Engineer: The surface our nanobody covers pairs an acidic helix with a hydrophobic patch and a tryptophan-bearing loop. It belongs to an LPD11 domain-containing protein from Bacteroidales.

The target sequence is MTTEEVLQRDLQFRNMLLGRLQADCEYYLGYGNRNTLRLWAGSEAEQIEFMMKLYESFNDDEKPMWITVEKIKEYSKAMGVTNE

The starting nanobody is EVQLVESGGGVVQPGGSLRLSCAASGFTDNKAPMYWYRQAAGIERELIASITSLGLKAYVDSVKGRFTISRDNSENTMYLQMNSLRAEDTGLYYCARKDLTVDISGGLRAVRYFYWGQGTLVTVSS

Folding the sequences together gives this model.
């Protein structure tokens, strides 16, 4: 299944995947010593892009309550991801 | 037939600049992330820069501020602008593309397929 097809999956599936993505960011920034091989997506920039796409795939009334755009932006900055 | 072809390598003095290009052909879309790796003699291949189709970028600390990755999706080409080159930047520079899929048959596991170019040699010597 492609990453584009994942964005069309049910709420439970997308919530579980987003939770895994967050857990991998926390590991990368903590015990993982910034090892990109432990990121689900395999690189910092790809990880952040997919997390944002996945978060944005939820309708406004279905957005996860346990994570915010601001938190994803914090990961992006801490992980060295730039928009330039 | 899918193909990645690097170009722009050469010999340059310390402090000099080079611009590497990676031309991609045969891929069905331009949505996959692309990468620059380098390999010095006797060392494992090192990821030095990455760029997503939306332009998000990341660099290894040793090249931050000196190297700039970019891509032109309409030309299916990626670039690495290398400034302030140092002797330790000497090595074989590879372009890579990763296709990422999700294996749902027992979990949320990422499955990664890498495509590699043949590399372009960069030599920084005084």
């Amino acid at each position: 299944m492609t990453t584009e097809e994942v964005l069309q999956r049910d709420l439970q599936f997308r919530n579980m995947l987003l939770g895994r993505l967050q857990a991998d960011c926390e590991y990368y920034l903590g015990y993982g010593n910034r090892n990109t091989l432990r990121l689900w997506a395999g690189s910092e920039a790809e990880q952040i892009e997919f997390m944002m796409k996945l978060y944005e795939s939820f309708n406004d009334d279905e957005k996860p309550m346990w994570i915010t755009v601001e938190k994803i932006k914090e990961y992006s900055k801490a992980m060295g991801v730039t928009n330039e | 037939e899918v193909q990645l072809v690097e170009s722009g390598g050469g010999v340059v003095q310390p402090g000099g600049s080079l611009r590497l290009s990676c031309a991609a052909s045969g891929f069905t879309d331009n949505k996959a992330p692309m990468y620059w790796y380098r390999q010095a003699a006797g060392i494992e291949r090192e990821l030095i820069a990455s760029i997503t189709s939306l332009g998000l970028k990341a660099y290894v600390d040793s090249v931050k501020g000196r190297f700039t990755i970019s891509r032109d999706n309409s030309e299916n080409t990626m670039y690495l602008q290398m400034n302030s080159l140092r002797a330790e930047d000497t090595g074989l520079y590879y372009c890579a593309r990763k296709d990422l899929t999700v294996d749902i048959s027992g979990g949320l596991r990422a499955v990664r397929y890498f495509y590699w170019g043949q590399g372009t040699l960069v030599t920084v010597s005084s």

Analyst: Every structure and binding outcome here comes from computation, not experiment. Numbering is sequential along each chain, not by an antibody scheme.

Engineer: What does replacing the binder's Arg112 with His do in CDR3?

Analyst: Arg112 to His ranks far higher and becomes the baseline. Arginine hydrogen-bonds to the backbone of target Leu39 and Trp40. Histidine keeps the Trp40 bond and rests against Ala41, so its compact ring may fit this loop better.

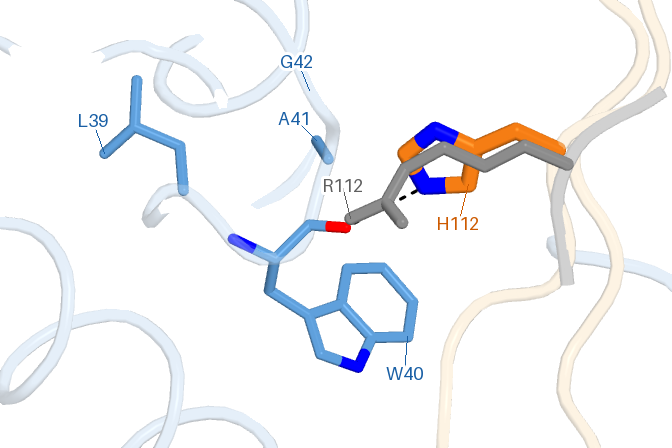
Arg112 to His beside target Leu39, Trp40 and Ala41, with the old side chain gray, the new orange and the target blue. Only one of the repeated predictions is pictured each time, with dashes for its possible hydrogen bonds; the text follows the consensus of the predictions, so the two can differ.

Engineer: And Lys98 to Arg, also in CDR3?

Analyst: The predicted effect is negative. Lysine bonds to the target's Ala41 backbone and forms a salt bridge with Glu46. Arginine trades both for contact with Gly42, suggesting that the charge's placement matters.

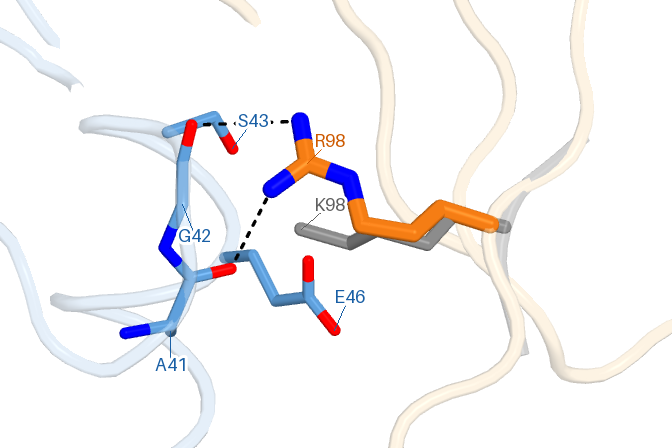
Lys98 to Arg near target Ala41, Gly42 and Glu46.

Engineer: What about Pro33 to Arg in CDR1?

Analyst: It ranks far lower. Proline lies against target Glu46, while arginine yields no reliable model of the complex. Despite its complementary charge, it is probably too large.

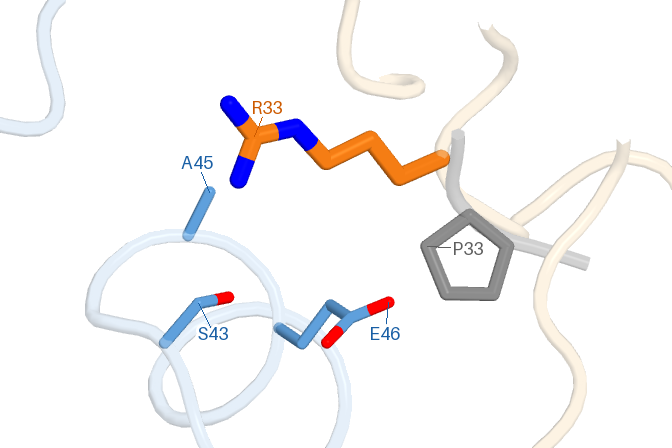
Pro33 to Arg near target Ala45 and Glu46.

Engineer: How does Leu108 to Val fare in CDR3?

Analyst: The ranking hardly moves, so leucine stays. Valine loses target Leu17 but retains Phe13, Met16 and the backbone bond to Trp40, which apparently suffices.

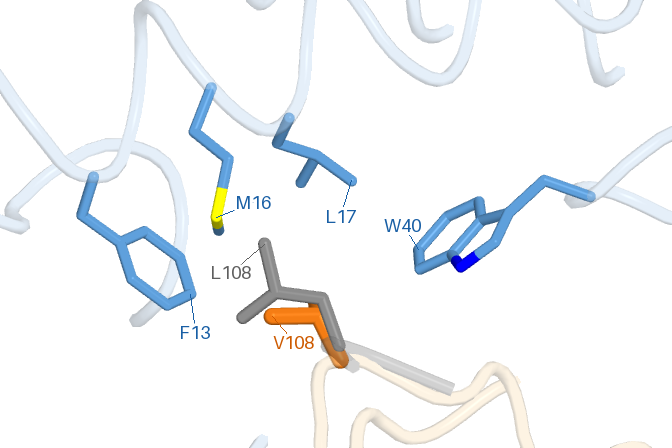
Leu108 to Val beside target Phe13, Met16, Leu17 and Trp40.

Engineer: In CDR2, what follows from Gly55 to Thr with Leu56 to Ser?

Analyst: A large negative predicted effect. In the baseline, Gly55 grazes target Thr82 and Asn83, while Leu56 nestles against Ile48, Glu49, Val81 and Asn83. The variant cannot be placed confidently. Lost hydrophobic contact or lost glycine flexibility could be responsible.

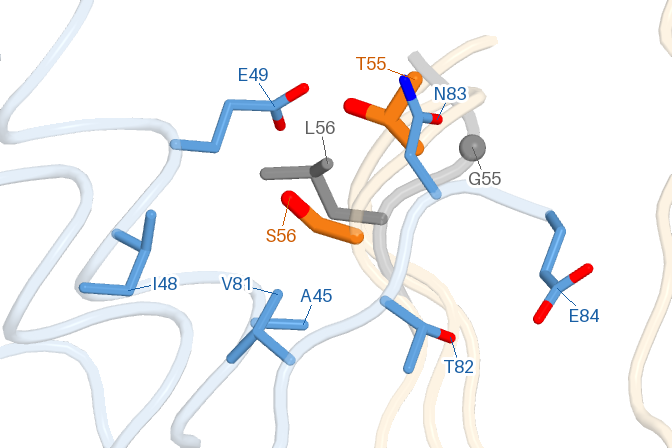
Gly55 to Thr and Leu56 to Ser, overlaid on the baseline pose near target Ile48, Val81 and Asn83.

Engineer: And Leu54 to His together with Leu100 to Gln?

Analyst: That variant ranks far lower. His54 still contacts target Glu49, but Gln100 only brushes the target's N-terminus, where leucine meets Thr3, Trp40 and Ala41. Binder Leu56 and Val102 also lose hydrophobic contacts. Poorer packing is plausible, though neither replacement is isolated.

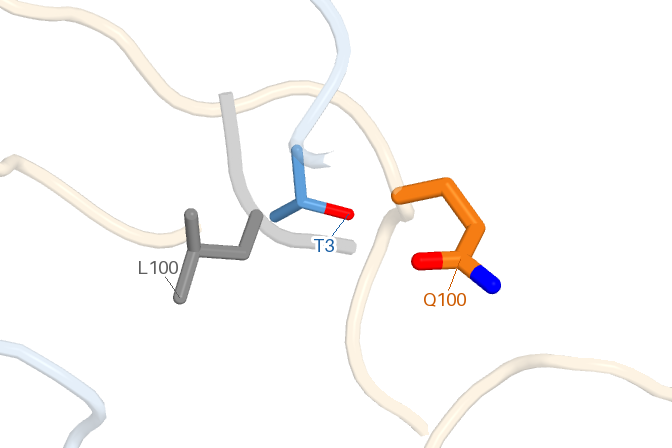
Leu100 to Gln near target Thr3, with the old binder overlaid on the new pose.

Engineer: What does His112 to Gly do?

Analyst: Its predicted effect is strongly negative. Glycine removes the ring that meets target Trp40 and Ala41, and no dependable pose emerges. That side chain probably helps anchor CDR3.

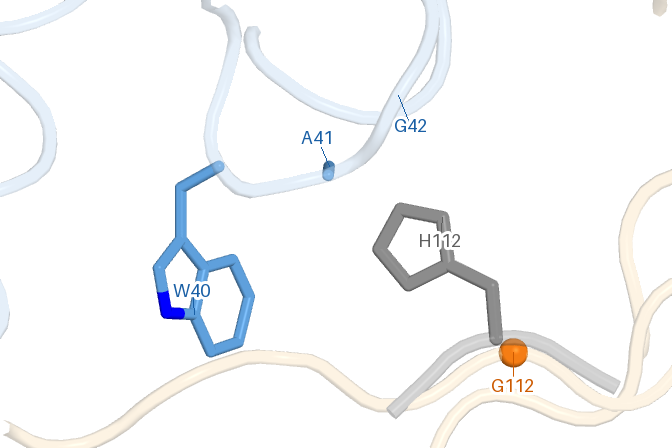
His112 to Gly beside target Trp40 and Ala41.

Engineer: How about Thr52 to Lys in CDR2?

Analyst: It ranks far lower. Threonine sits against target Ala45 and hydrogen-bonds to Glu49, whereas lysine leaves the binding arrangement uncertain. There seems to be little room against this helix.

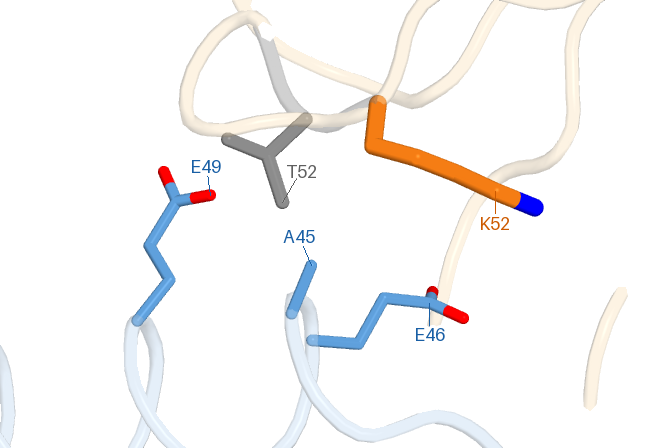
Thr52 to Lys near target Ala45, Glu46 and Glu49.

Engineer: And Ala58 to Gln, in the same loop?

Analyst: The predicted effect is negative. Alanine touches target Glu44. Glutamine adds hydrogen bonds to Glu44 and the Ala45 backbone, but binder Lys57 loses its bond to target Glu84. The extra bulk may shift the loop.

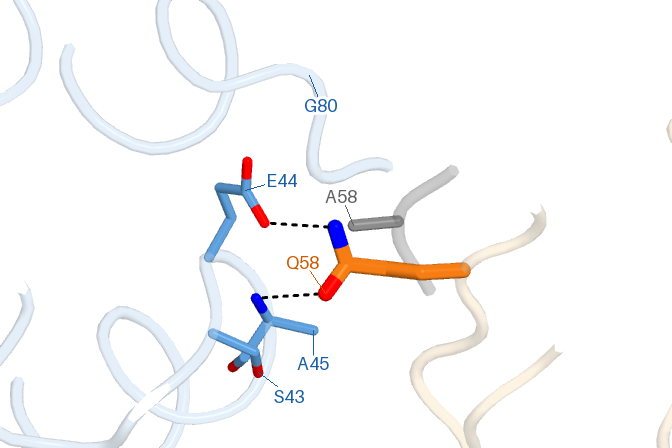
Ala58 to Gln beside target Glu44 and Ala45.

Engineer: What about Pro33 to Ala?

Analyst: This ranks higher and joins His112 in the baseline. Alanine still touches target Glu46, while binder Tyr35 gains a hydrogen bond to target Ser43 and binder Thr52 reaches Glu46. A smaller residue may let its neighbors settle closer.

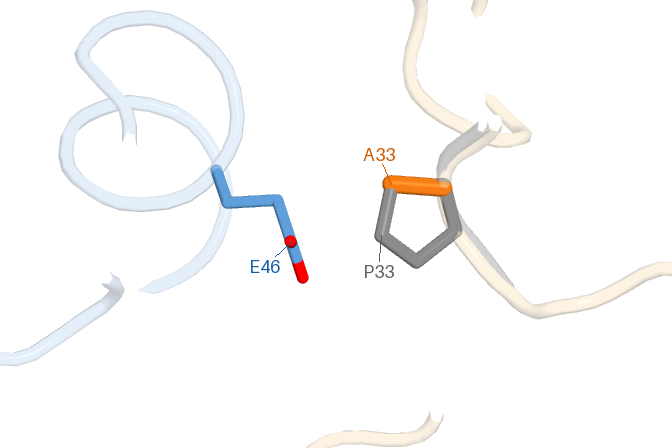
Pro33 to Ala beside target Glu46.

Engineer: And from there, Ala33 to Val?

Analyst: The variant ranks far lower. Valine touches target Ala45 and Glu49 as well as Glu46, but binder Thr52 loses its Glu46 contact and Glu49 hydrogen bond. The branched side chain probably crowds it.

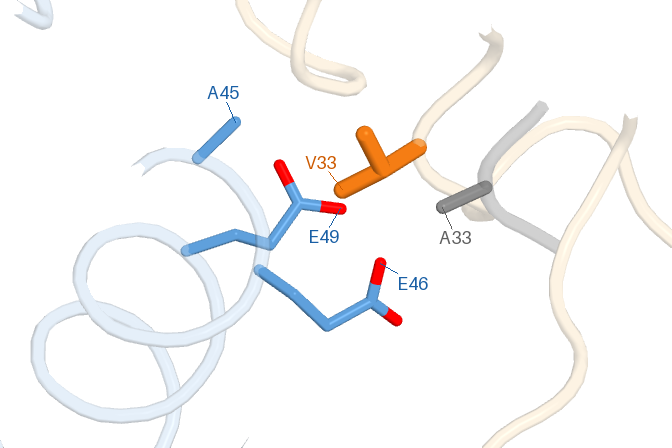
Ala33 to Val near target Ala45, Glu46 and Glu49.

Engineer: How does Leu108 to Phe fare with Ala110 to Asp in CDR3?

Analyst: Together their predicted effect is strongly negative. Phe108 keeps leucine's contacts and adds target Arg20, and Asp110 meets Trp40 as alanine does. Binder Tyr35 loses its bond to target Ser43. Aromatic bulk or a partly buried charge could be the cost.

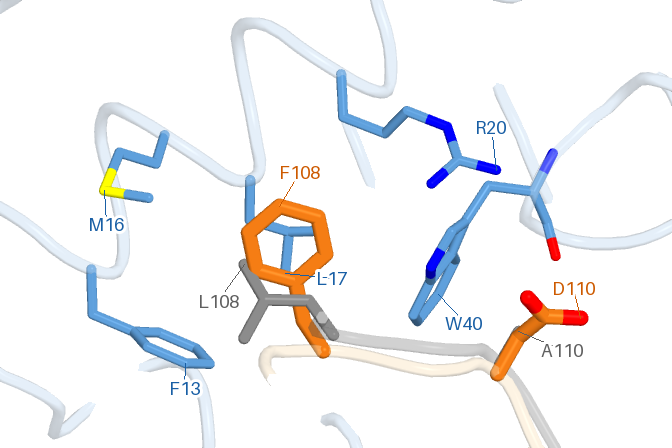
Leu108 to Phe and Ala110 to Asp near target Phe13, Arg20 and Trp40.

Engineer: What does Lys57 to Arg do in CDR2?

Analyst: It ranks about level, so lysine remains. Both contact target Glu84 and pair backbone to backbone with Thr82, a bond that needs no particular side chain.

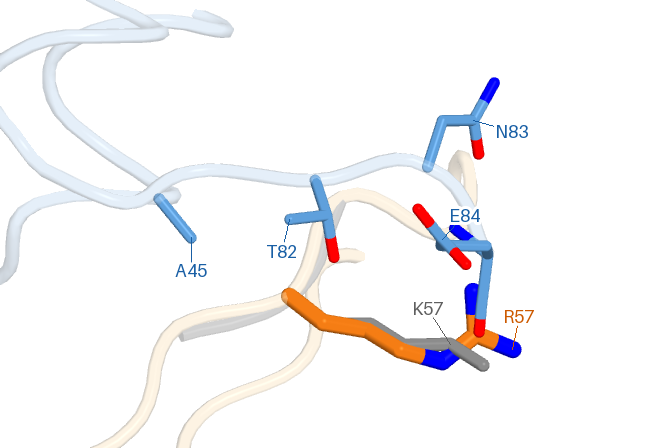
Lys57 to Arg beside target Thr82 and Glu84.

Engineer: And Leu54 to Asp, nearby?

Analyst: The predicted effect is neutral, and the baseline stands. Aspartate keeps the backbone bond to target Glu49 and gains a salt bridge with Lys53, perhaps offset by repulsion from Glu49.

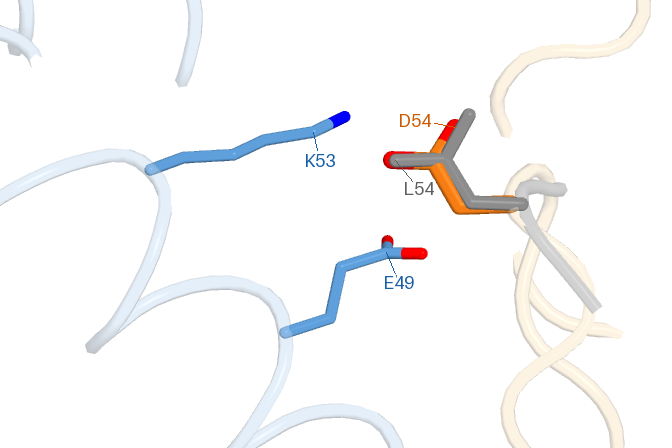
Leu54 to Asp near target Glu49 and Lys53.

Engineer: How about Ser53 to Gly?

Analyst: There is no clear change in rank, so serine stays. Either residue merely skims target Glu49, leaving little contact to lose.

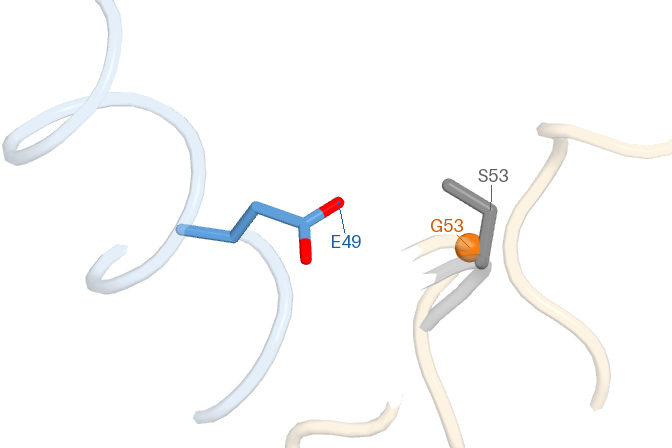
Ser53 to Gly beside target Glu49.

Engineer: What happens with Ala58 to Glu?

Analyst: It ranks far lower. Alanine only brushes the target in this baseline. Glutamate bonds to the target's Ala45 backbone but brings its charge beside Glu44, and binder Lys57 loses its backbone pairing with target Thr82. Repulsion probably compounds the crowding suspected with glutamine.

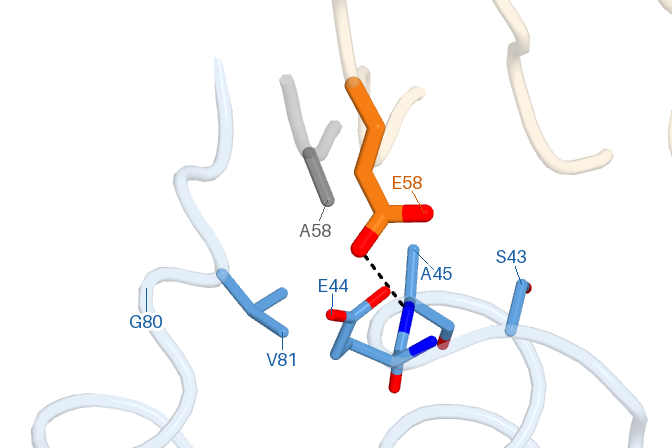
Ala58 to Glu near target Glu44 and Ala45.

Engineer: And Leu100 to Arg in CDR3?

Analyst: Here the predicted effect is negative. Arginine keeps target Trp40 and Ala41 and forms a salt bridge with Glu46, but leaves Thr3. Since binder Lys98 already pairs with that glutamate, another charge may not repay the lost packing.

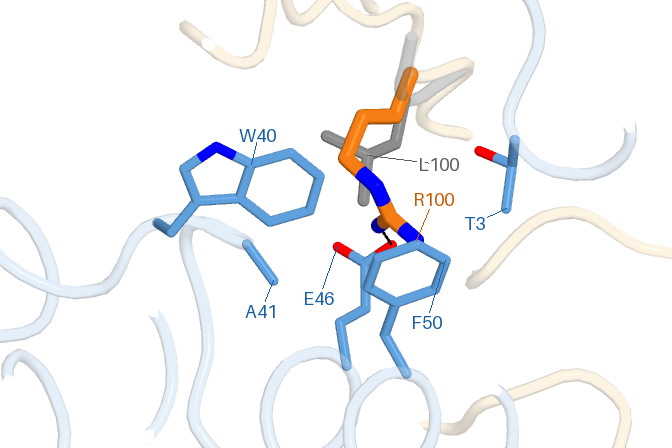
Leu100 to Arg near target Thr3, Trp40 and Glu46.

Engineer: What about Leu56 to Tyr with Leu108 to Val?

Analyst: The pair ranks higher, and both enter the baseline. Tyr56 keeps leucine's partners and adds target Ala45, while Val108 holds Phe13, Met16 and Leu17. Binder Leu54 gains a backbone bond to target Asn83, though binder Lys57 and Leu100 lose target Glu84 and Trp40, respectively. Valine alone is neutral on an earlier baseline, so tyrosine's broad ring is the likelier cause.

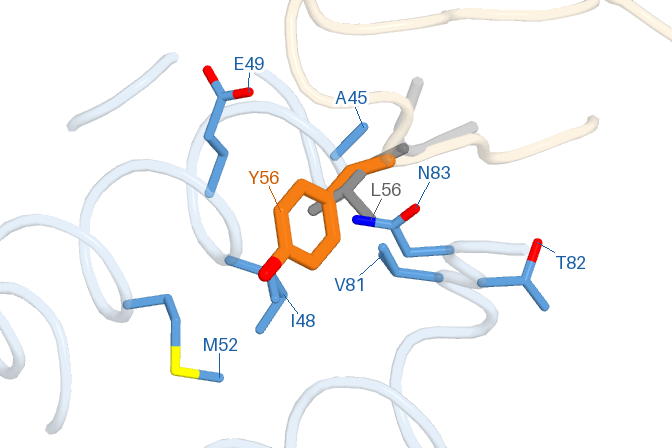
Leu56 to Tyr among target Ala45, Ile48, Glu49, Val81 and Asn83.

Engineer: Which design ranks highest overall?

Analyst: The one carrying Pro33 to Ala, Leu56 to Tyr, Leu108 to Val and Arg112 to His. It ranks far higher than the start, with a confidently predicted interface.

Its sequence is EVQLVESGGGVVQPGGSLRLSCAASGFTDNKAAMYWYRQAAGIERELIASITSLGYKAYVDSVKGRFTISRDNSENTMYLQMNSLRAEDTGLYYCARKDLTVDISGGVRAVHYFYWGQGTLVTVSS

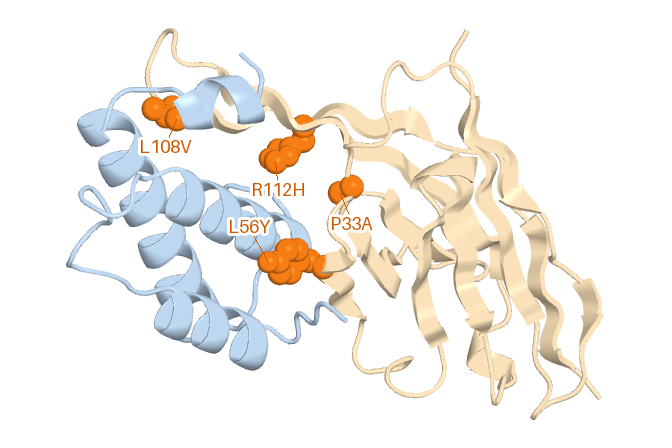
The whole final complex, with the target pale blue, the binder pale orange and side chains that differ from the start as orange spheres.

Engineer: So what does this target want from a binder?

Analyst: Along the acidic helix, the predictions favor small residues at binder positions 33, 52 and 58, with Thr52 bonding to target Glu49, and binder Tyr35 and Lys98 engaging target Glu46. Binder position 56 suits a large hydrophobic or aromatic side chain against target Ile48 and Val81.

In CDR3, they favor histidine at 112 against the target's Trp40 loop, and nonpolar residues at 100, 102, 104, 108 and 110 covering target Thr3, Val6, Phe13, Met16, Leu17 and Trp40. Binder positions 53, 54 and 57 show some tolerance.

They disfavor bulk at 33 or 52, an acid at 58, glycine at 112, and arginine at 98 or 100. Acidic as this surface is, close fit appears to matter more than added positive charge.